# Designing a minibinder against a Bacteroidota PIN family toxin

A methionine near the end of a helix, flanked by leucines and followed by arginines, is the landmark of this site. It belongs to a putative toxin-antitoxin system toxin component of the PIN family, from Bacteroidota.

Target sequence, possibly a single domain of the protein: MKNKFFVFDTNTLISASIAYTSNPKKAVDKARRVGKLLFSNETLNELSLVLMRRKFDKYISLEDRLVYLQRVEKEATIRVTTSNFTDCRDVKDNIFLNLAFDWNAECIISGDTDLLILNPFKEIPIITPTQFLEQYS

Starting design, a helical minibinder of 74 residues: EEEEEEEEENEEIIRLQKYMIKLYERNPGFREMAPLILSLMEKAIRKAEANGNTALAEELKKIYQRFRRLIRQQ

The two are predicted to dock like this:
């Protein structure tokens, strides 16, 4: 039986890094137990740049953010994408659609309303961390 | 047992330093972070020296000099 792929948007992964008892954190942990976290070079690069911003200094040290990022990349399933969707209001968010579609992700997990409004995207659910936890409990 | 645990801890620290170089090489957006990365590497060296972990400190200094050369070639 083939492993299931889950795509998380950047802000959900950052939220998971900040709060150990949050729904984003629980969703990431569940996704790792039942399948694999799916990344492209583009989504991994975005996570690395956004996570290093100074506004996160008050939540988690830079060193701990680097440790988190290293762990995410070590455990990630990294794939090359070829789709070029334009459905997202924010052009940078199309990378999550491309990745999920090209590699048949089970779902995209996001709290971003600009992504959530596209649910379902070509039969791929776009759901919140809370909805993901309810469906995979 | 203690030697194996200390060696594993040293290797984890070394891997993180090398990972920072990898991020710098792979991501043009990390170019502005070179001073910050240097500062983190210097802190790790000082901590290793303060703990008397001479072997780790010497490895970290090698990685630090590698990164300094990389920045200069930019």
């Amino acid at each position: 039986m083939k492993n299931k792929f889950f795509v998380f948007d950047t802000n959900t992964l950052i939220s998971a890094s900040i709060a150990y008892t949050s729904n984003p954190k629980k969703a990431v942990d569940k996704a790792r137990r039942v399948g694999k976290l799916l990344f492209s070079n583009e989504t991994l690069n975005e996570l690395s740049l956004v996570l290093m911003r100074r506004k996160f200094d008050k939540y988690i040290s830079l060193e701990d953010r680097l440790v988190y990022l290293q762990r995410v990349e070590k455990e990630a399933t990294i794939r090359v994408t070829t789709s070029n969707f334009t459905d997202c209001r924010d052009v940078k968010d199309n990378i999550f659609l491309n990745l999920a579609f090209d590699w048949n992700a089970e779902c995209i997990i996001s709290g971003d309303t600009d992504l959530l409004i596209l649910n379902p995207f070509k039969e791929i659910p776009i759901i919140t961390p809370t909805q993901f936890l309810e469906q995979y409990s | 047992e203690e030697e194996e645990e200390e060696e594993e801890e040293n290797e984890e620290i070394i891997r993180l330093q090398k990972y920072m170089i990898k991020l710098y090489e792979r991501n043009p957006g990390f170019r502005e972070m070179a001073p910050l990365i240097l500062s983190l590497m210097e802190k790790a060296i000082r901590k290793a020296e303060a703990n008397g972990n001479t072997a780790l400190a010497e490895e970290l200094k090698k990685i630090y000099q590698r990164f300094r050369r990389l920045i200069r070639q930019q």

Structures and outcomes are computed rather than measured, with each change in binding reflecting how a prediction rates the variant's interface.

At the start, the binder's first helix lies against target L66, V67, L69, Q70 and E73. The following loop meets target N45 and S48, and the second helix covers target L49, L62 and that methionine, M52. Each variant is made from the best design so far, called the reference, and is compared with it. Mutated positions always belong to the binder.

## 1. Positions 26 and 27

With R to Q at position 26 and N to D at position 27, the design is predicted to bind far worse. In the reference, R26 ends the first helix with a salt bridge to target E73, while N27 in the loop rests on target N45 and hydrogen bonds to S48. The variant has no reliable pose. Removing a positive charge and adding a negative one near a glutamate could be the cause, but the mutations cannot be separated. Neither is kept.

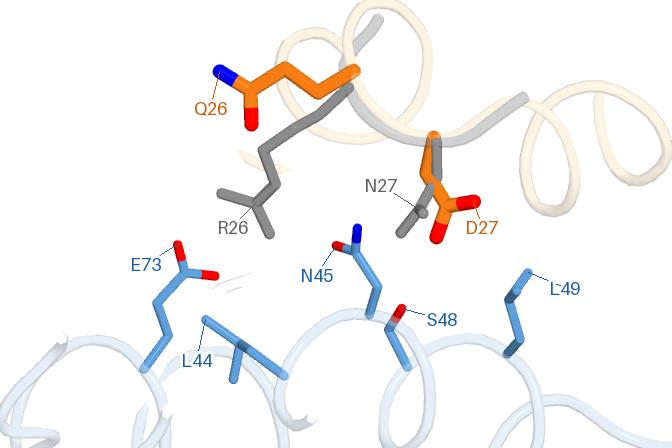
R to Q at position 26 and N to D at position 27, laid onto the reference pose near target N45, S48 and E73, with old side chains gray, new ones orange and target residues blue. These views use one predicted model apiece and draw its polar contacts as dashes; the description keeps to bonds found in a majority of the models.

## 2. Position 33

Changing M to Y at position 33 makes the modelled interaction stronger. M33, in the second helix, lies against target M52. Tyrosine keeps that contact and adds a hydrogen bond to the M52 backbone. It probably suits the spot because it combines a ring for the methionine to rest on with a polar tip. Y33 joins the reference.

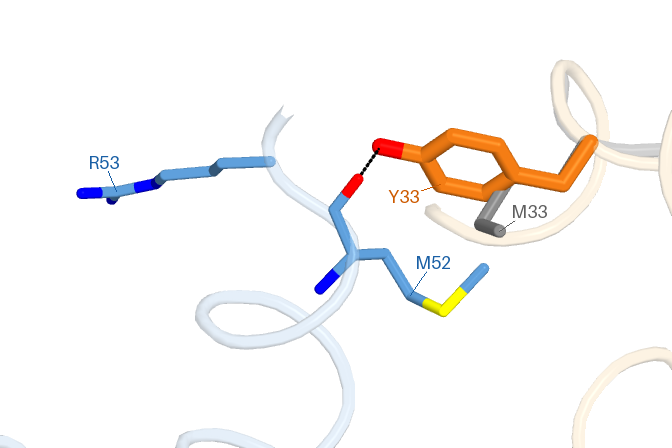
M to Y at position 33, with target M52 and R53.

## 3. Positions 36 and 37

The variant with L to D at position 36 and I to W at position 37 outperforms the reference in silico. In the second helix, D36 trades the leucine's contact with target L62 for a salt bridge to R54. W37 reaches target M52 and L62, where isoleucine made no lasting contact. The pair seems to divide the work, with tryptophan taking over the hydrophobic patch as aspartate meets the charge beside it.

Binder E32 and Y33 also engage target R54, and N27 hydrogen bonds to target N45, while K22 loses its salt bridge to target E73. Both mutations are carried forward.

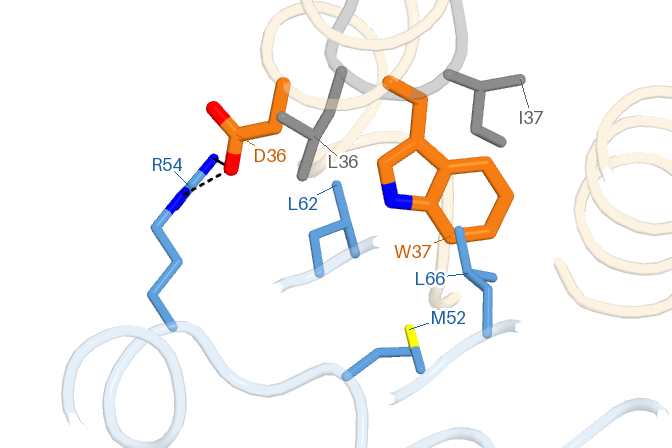
L to D at position 36 and I to W at position 37, with target M52, R54, L62 and L66.

## 4. Positions 16 and 30

The modelled interaction gets much weaker with L to I at position 16 and F to G at position 30. In the first helix, I16 still touches target V67 and Q70 but lets go of L66. In the second, G30 has no side chain to replace the ring that covered target S48, L49 and M52. Glycine also tends to destabilize helices, making it the likelier culprit, though both mutations strip away packing. The reference stays.

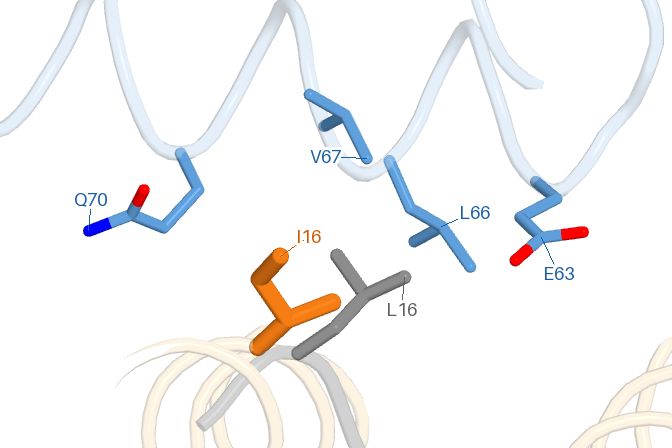
L to I at position 16, with target E63, L66, V67 and Q70.

## 5. Positions 19 and 27

Combining Y to W at position 19 with N to F at position 27 gives a design predicted to bind far worse. In the first helix, W19 keeps the tyrosine's packing on target L69 and Q70 and a hydrogen bond to E73. It adds L66 but loses the bond to the L69 backbone. F27 only leans on target N45, where N27 hydrogen bonded to it and touched L49.

Further along, binder E32 and Y33 lose their contacts with target R54. The two larger rings may shift how the binder sits. Neither is adopted here.

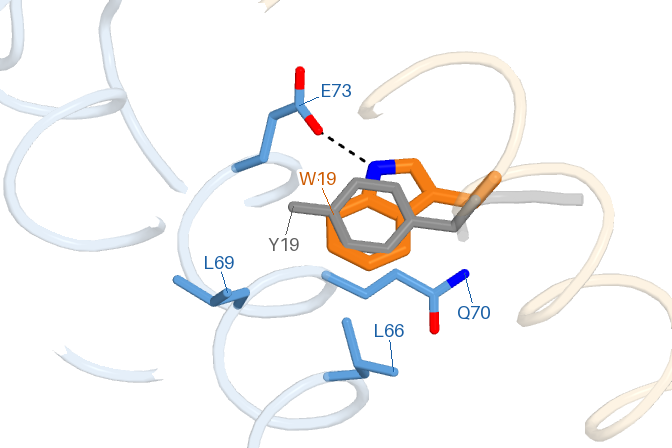
Y to W at position 19, with target L66, L69, Q70 and E73.

## 6. Position 15

R to G at position 15 leaves predicted binding about the same. Arginine and glycine at this first-helix position both make a backbone hydrogen bond with target Q70, so the long charged side chain appears to add little. The reference keeps R15.

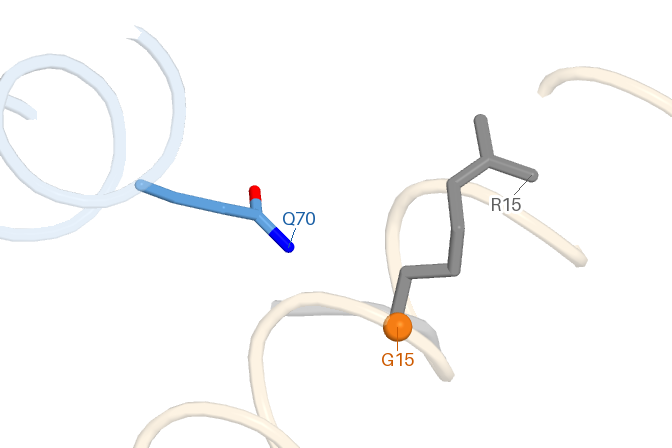
R to G at position 15, with target Q70.

## 7. Positions 22 and 30

With K to R at position 22 and F to D at position 30, the variant underperforms badly in silico. No dependable pose emerges. K22, in the first helix, has no persistent target contact in the reference, and arginine preserves its charge. Suspicion therefore falls on D30, which would put a carboxylate against target L49 and M52, although it is not tested alone. Both mutations are dropped.

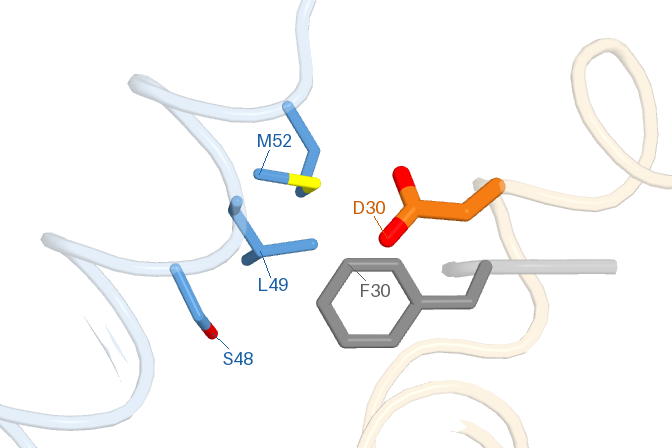
F to D at position 30, with target S48, L49 and M52.

## 8. Position 27

On its own, N to F at position 27 is predicted to bind worse. The ring spreads over target N45, S48 and L49 but cannot make the asparagine's hydrogen bond to N45. Binder F30 also loses touch with target S48, suggesting that the two phenylalanines compete for the same surface. N27 remains.

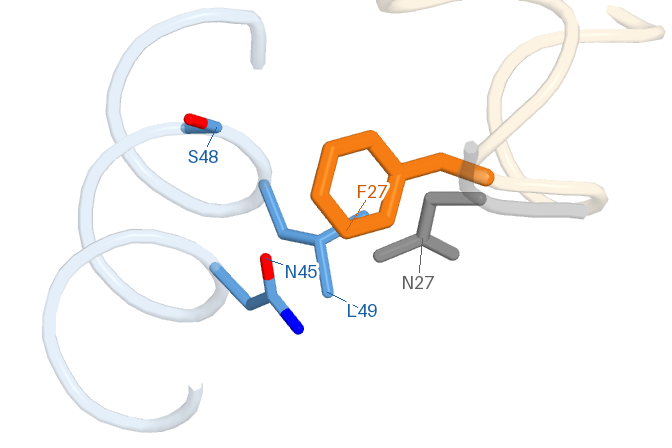
N to F at position 27, with target N45, S48 and L49.

## 9. Positions 20 and 26

M to E at position 20 together with R to E at position 26 makes the modelled interaction far weaker. The variant cannot be placed on the target with confidence. In the reference's first helix, M20 rests on target L66 and R26 pairs with target E73. One new glutamate would face a leucine and the other a like charge, so either could be responsible. The reference is unchanged.

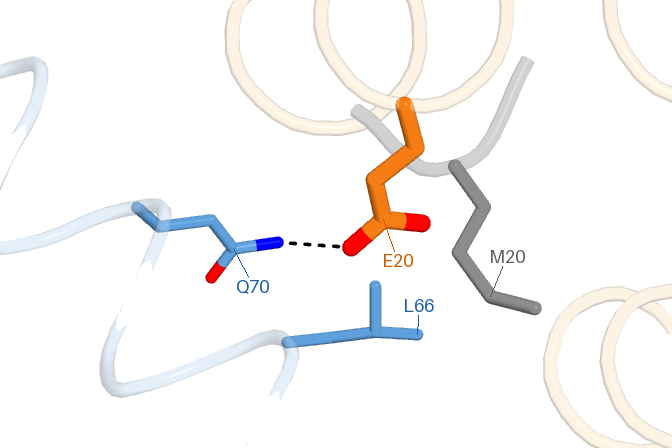
M to E at position 20, with target L66 and Q70.

## 10. Positions 15 and 30

A design carrying R to E at position 15 and F to L at position 30 is predicted to bind better. E15 only grazes target Q70, without the earlier backbone hydrogen bond. L30 keeps the packing on target L49 and M52 but withdraws from S48.

Binder N27 now hydrogen bonds to target S48 and to the backbone of N45, replacing its previous N45 bond, and W37 reaches target L66. The smaller leucine may let the loop settle while still covering the hydrophobic patch, though the charge reversal could also contribute. Both mutations enter the reference.

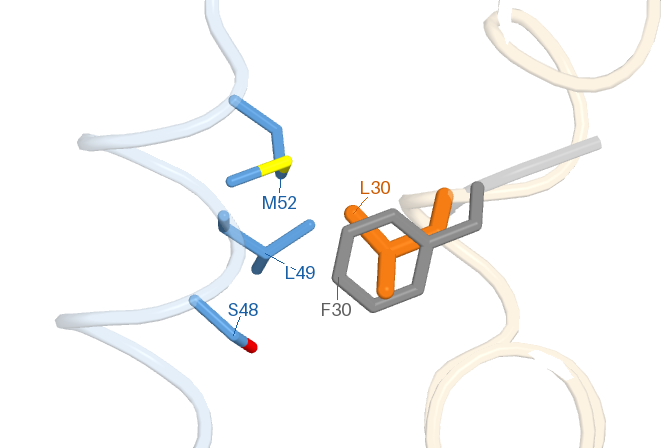
F to L at position 30, with target S48, L49 and M52.

## 11. Positions 15, 29 and 30

E to Y at position 15, G to S at position 29 and L to K at position 30 together underperform by a wide margin in silico. The prediction finds no trustworthy pose. In the reference, E15 skims target Q70 and G29, in the second helix, skims target L49, whereas L30 lies firmly on L49 and M52. A charge on that nonpolar patch is a plausible cause, as in variant 7, but the other mutations may share the blame. None is retained.

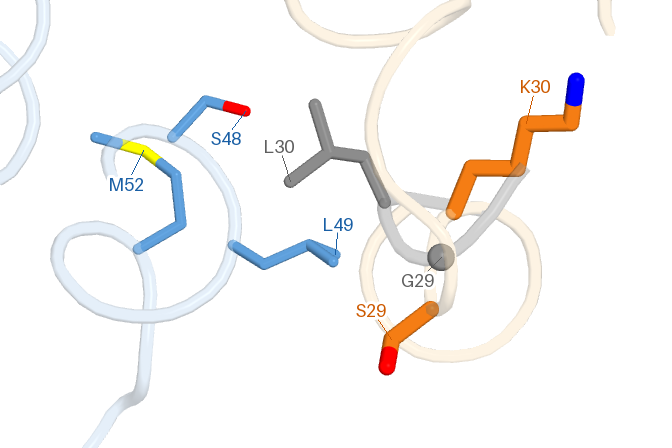
L to K at position 30 and G to S at position 29, laid onto the reference pose near target S48, L49 and M52.

## 12. Positions 15 and 16

The modelled interaction weakens sharply with E to D at position 15 and L to D at position 16. D15 brushes target Q70 much as glutamate does. D16 hydrogen bonds to Q70 but gives up the leucine's packing on target L66, V67 and Q70. A polar bond probably cannot repay that loss, and adjacent aspartates may also unsettle the helix. The reference stands.

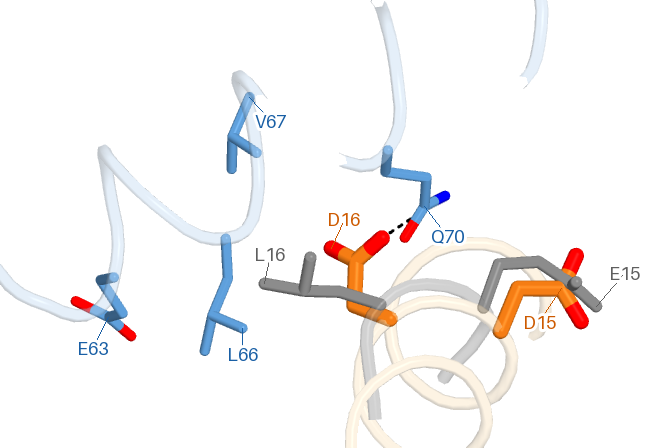
L to D at position 16 and E to D at position 15, with target L66, V67 and Q70.

## 13. Positions 15 and 36

Pairing E to D at position 15 with D to V at position 36 underperforms in silico. D15 gains a backbone hydrogen bond with target Q70. V36 touches target L62, as the original leucine did, but forfeits the salt bridge to R54, and binder Y33 also comes away from that arginine. This suggests that position 36 serves better as a partner for R54, although valine is not tested alone. E15 and D36 stay.

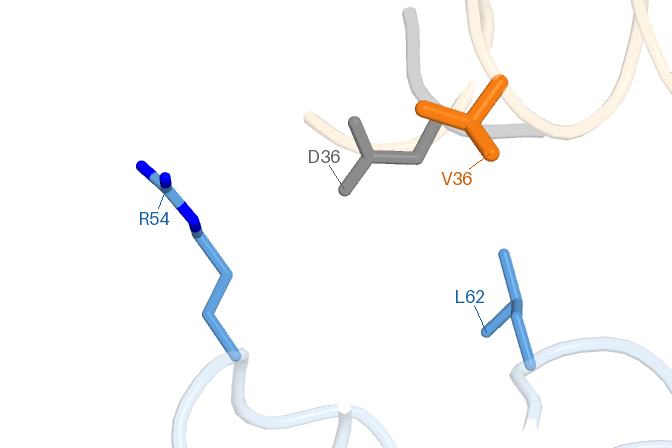
D to V at position 36, with target R54 and L62.

## 14. Positions 23 and 32

With L to F at position 23 and E to S at position 32, the design is predicted to bind much worse. L23, in the first helix, makes only light contact with target S48, L66 and L69, while F23 presses on these and on M52. S32, in the second helix, keeps the backbone hydrogen bond with target R54.

The added packing does not explain the result. The ring may wedge its neighbours out of place, since binder Y19 and N27 lose their bonds to the target backbone at L69 and N45. Removing an acid near R54 could also matter. Neither mutation is kept.

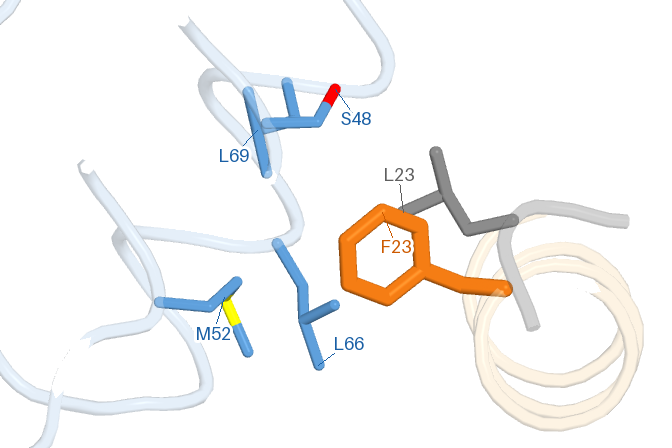
L to F at position 23, with target S48, M52, L66 and L69.

## 15. Position 40

L to Q at position 40 weakens the modelled interaction. L40, in the second helix, lies on target L62 and E63. Glutamine holds only L62, and binder W37 slips off target L66. A polar amide seems a poorer cover for this edge of the hydrophobic patch, and L40 is retained.

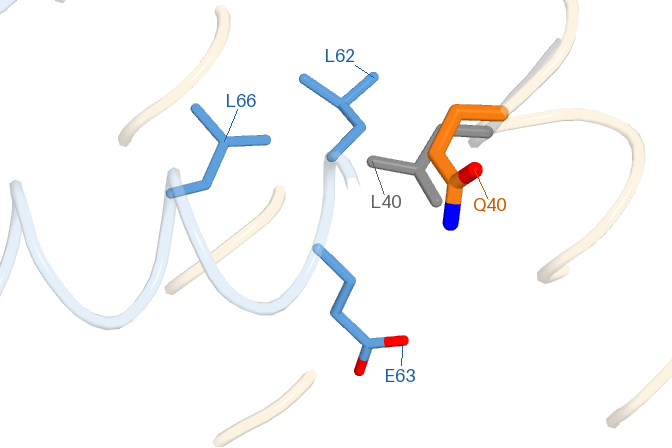
L to Q at position 40, with target L62, E63 and L66.

## 16. Positions 19, 27 and 64

Y to W at position 19, N to F at position 27 and Y to V at position 64 together outperform the reference in silico. W19 lies across target L66, L69 and Q70 and hydrogen bonds to E73. F27 exchanges the asparagine's hydrogen bonds for broad packing on target N41, L44, N45 and S48, and binder R26 gains a hydrogen bond to N41. Meanwhile binder L30 leaves target M52, and W37 leaves target L62. Position 64, in the third helix, has no stable target contact before or after.

The same two rings fare far worse in variant 5, which has R15, F30 and Y64. The smaller L30 may now leave room for F27, which fits the crowding suspected in variant 8, but effects of E15 or V64 cannot be excluded. All three mutations are carried forward.

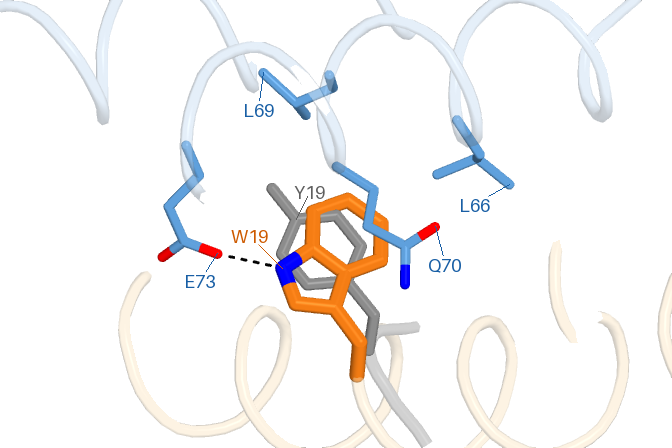
Y to W at position 19, with target L66, L69, Q70 and E73.

## 17. Position 19

After W to Q at position 19, the design is predicted to bind far worse. It has no convincing pose. Glutamine could in principle hydrogen bond to target E73, but it lacks the flat surface that covers L66, L69 and Q70. This single mutation suggests that the ring is central to the interface, and W19 stays.

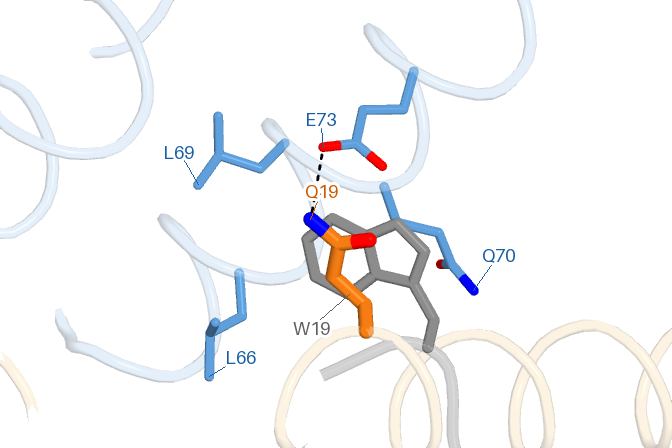
W to Q at position 19, with target L66, L69, Q70 and E73.

## The resulting design

Variant 16 is the best overall, with a confidently modelled interface and predicted binding far better than the start. It differs from the start by E15, W19, F27, L30, Y33, D36, W37 and V64.

Final sequence: EEEEEEEEENEEIIELQKWMIKLYERFPGLREYAPDWLSLMEKAIRKAEANGNTALAEELKKIVQRFRRLIRQQ

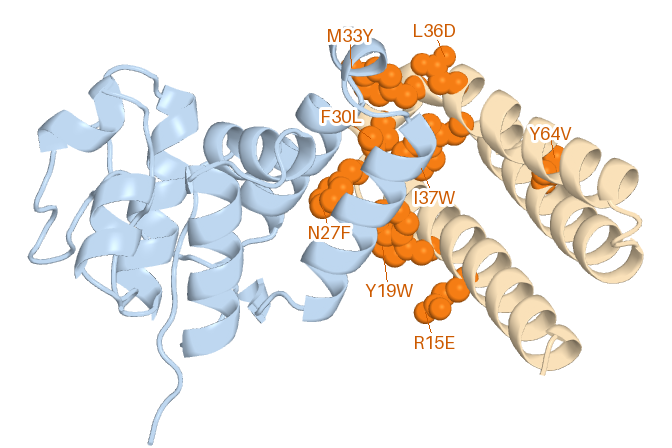
The whole final complex, with the target pale blue, the binder pale orange and side chains that differ from the start shown as orange spheres.

## What this target wants from a binder

The predictions favor broad hydrophobic cover with polar partners at its edges. On the first helix, that means an aromatic ring with a hydrogen bond donor at position 19, facing target L66, L69, Q70 and E73. Nonpolar L16 and M20 share target L66, while R26 pairs with target E73 and bonds to N41.

On the second helix, they favor leucine at position 30 against target L49, Y33 and W37 around target M52, an acid at position 36 for target R54, and leucine at position 40 over target L62. Phenylalanine at loop position 27 depends on its surroundings, appearing in an improved design only alongside E15, W19, L30 and V64.

The clearest thing to avoid is glutamine at position 19 or 40. Variants with several mutations also argue against charges at positions 16, 20 and 30, glycine at 30, loss of the positive charge at 26 and a bulky ring at 23. Extra contacts alone do not ensure better predicted binding, so each side chain is best judged together with its neighbours.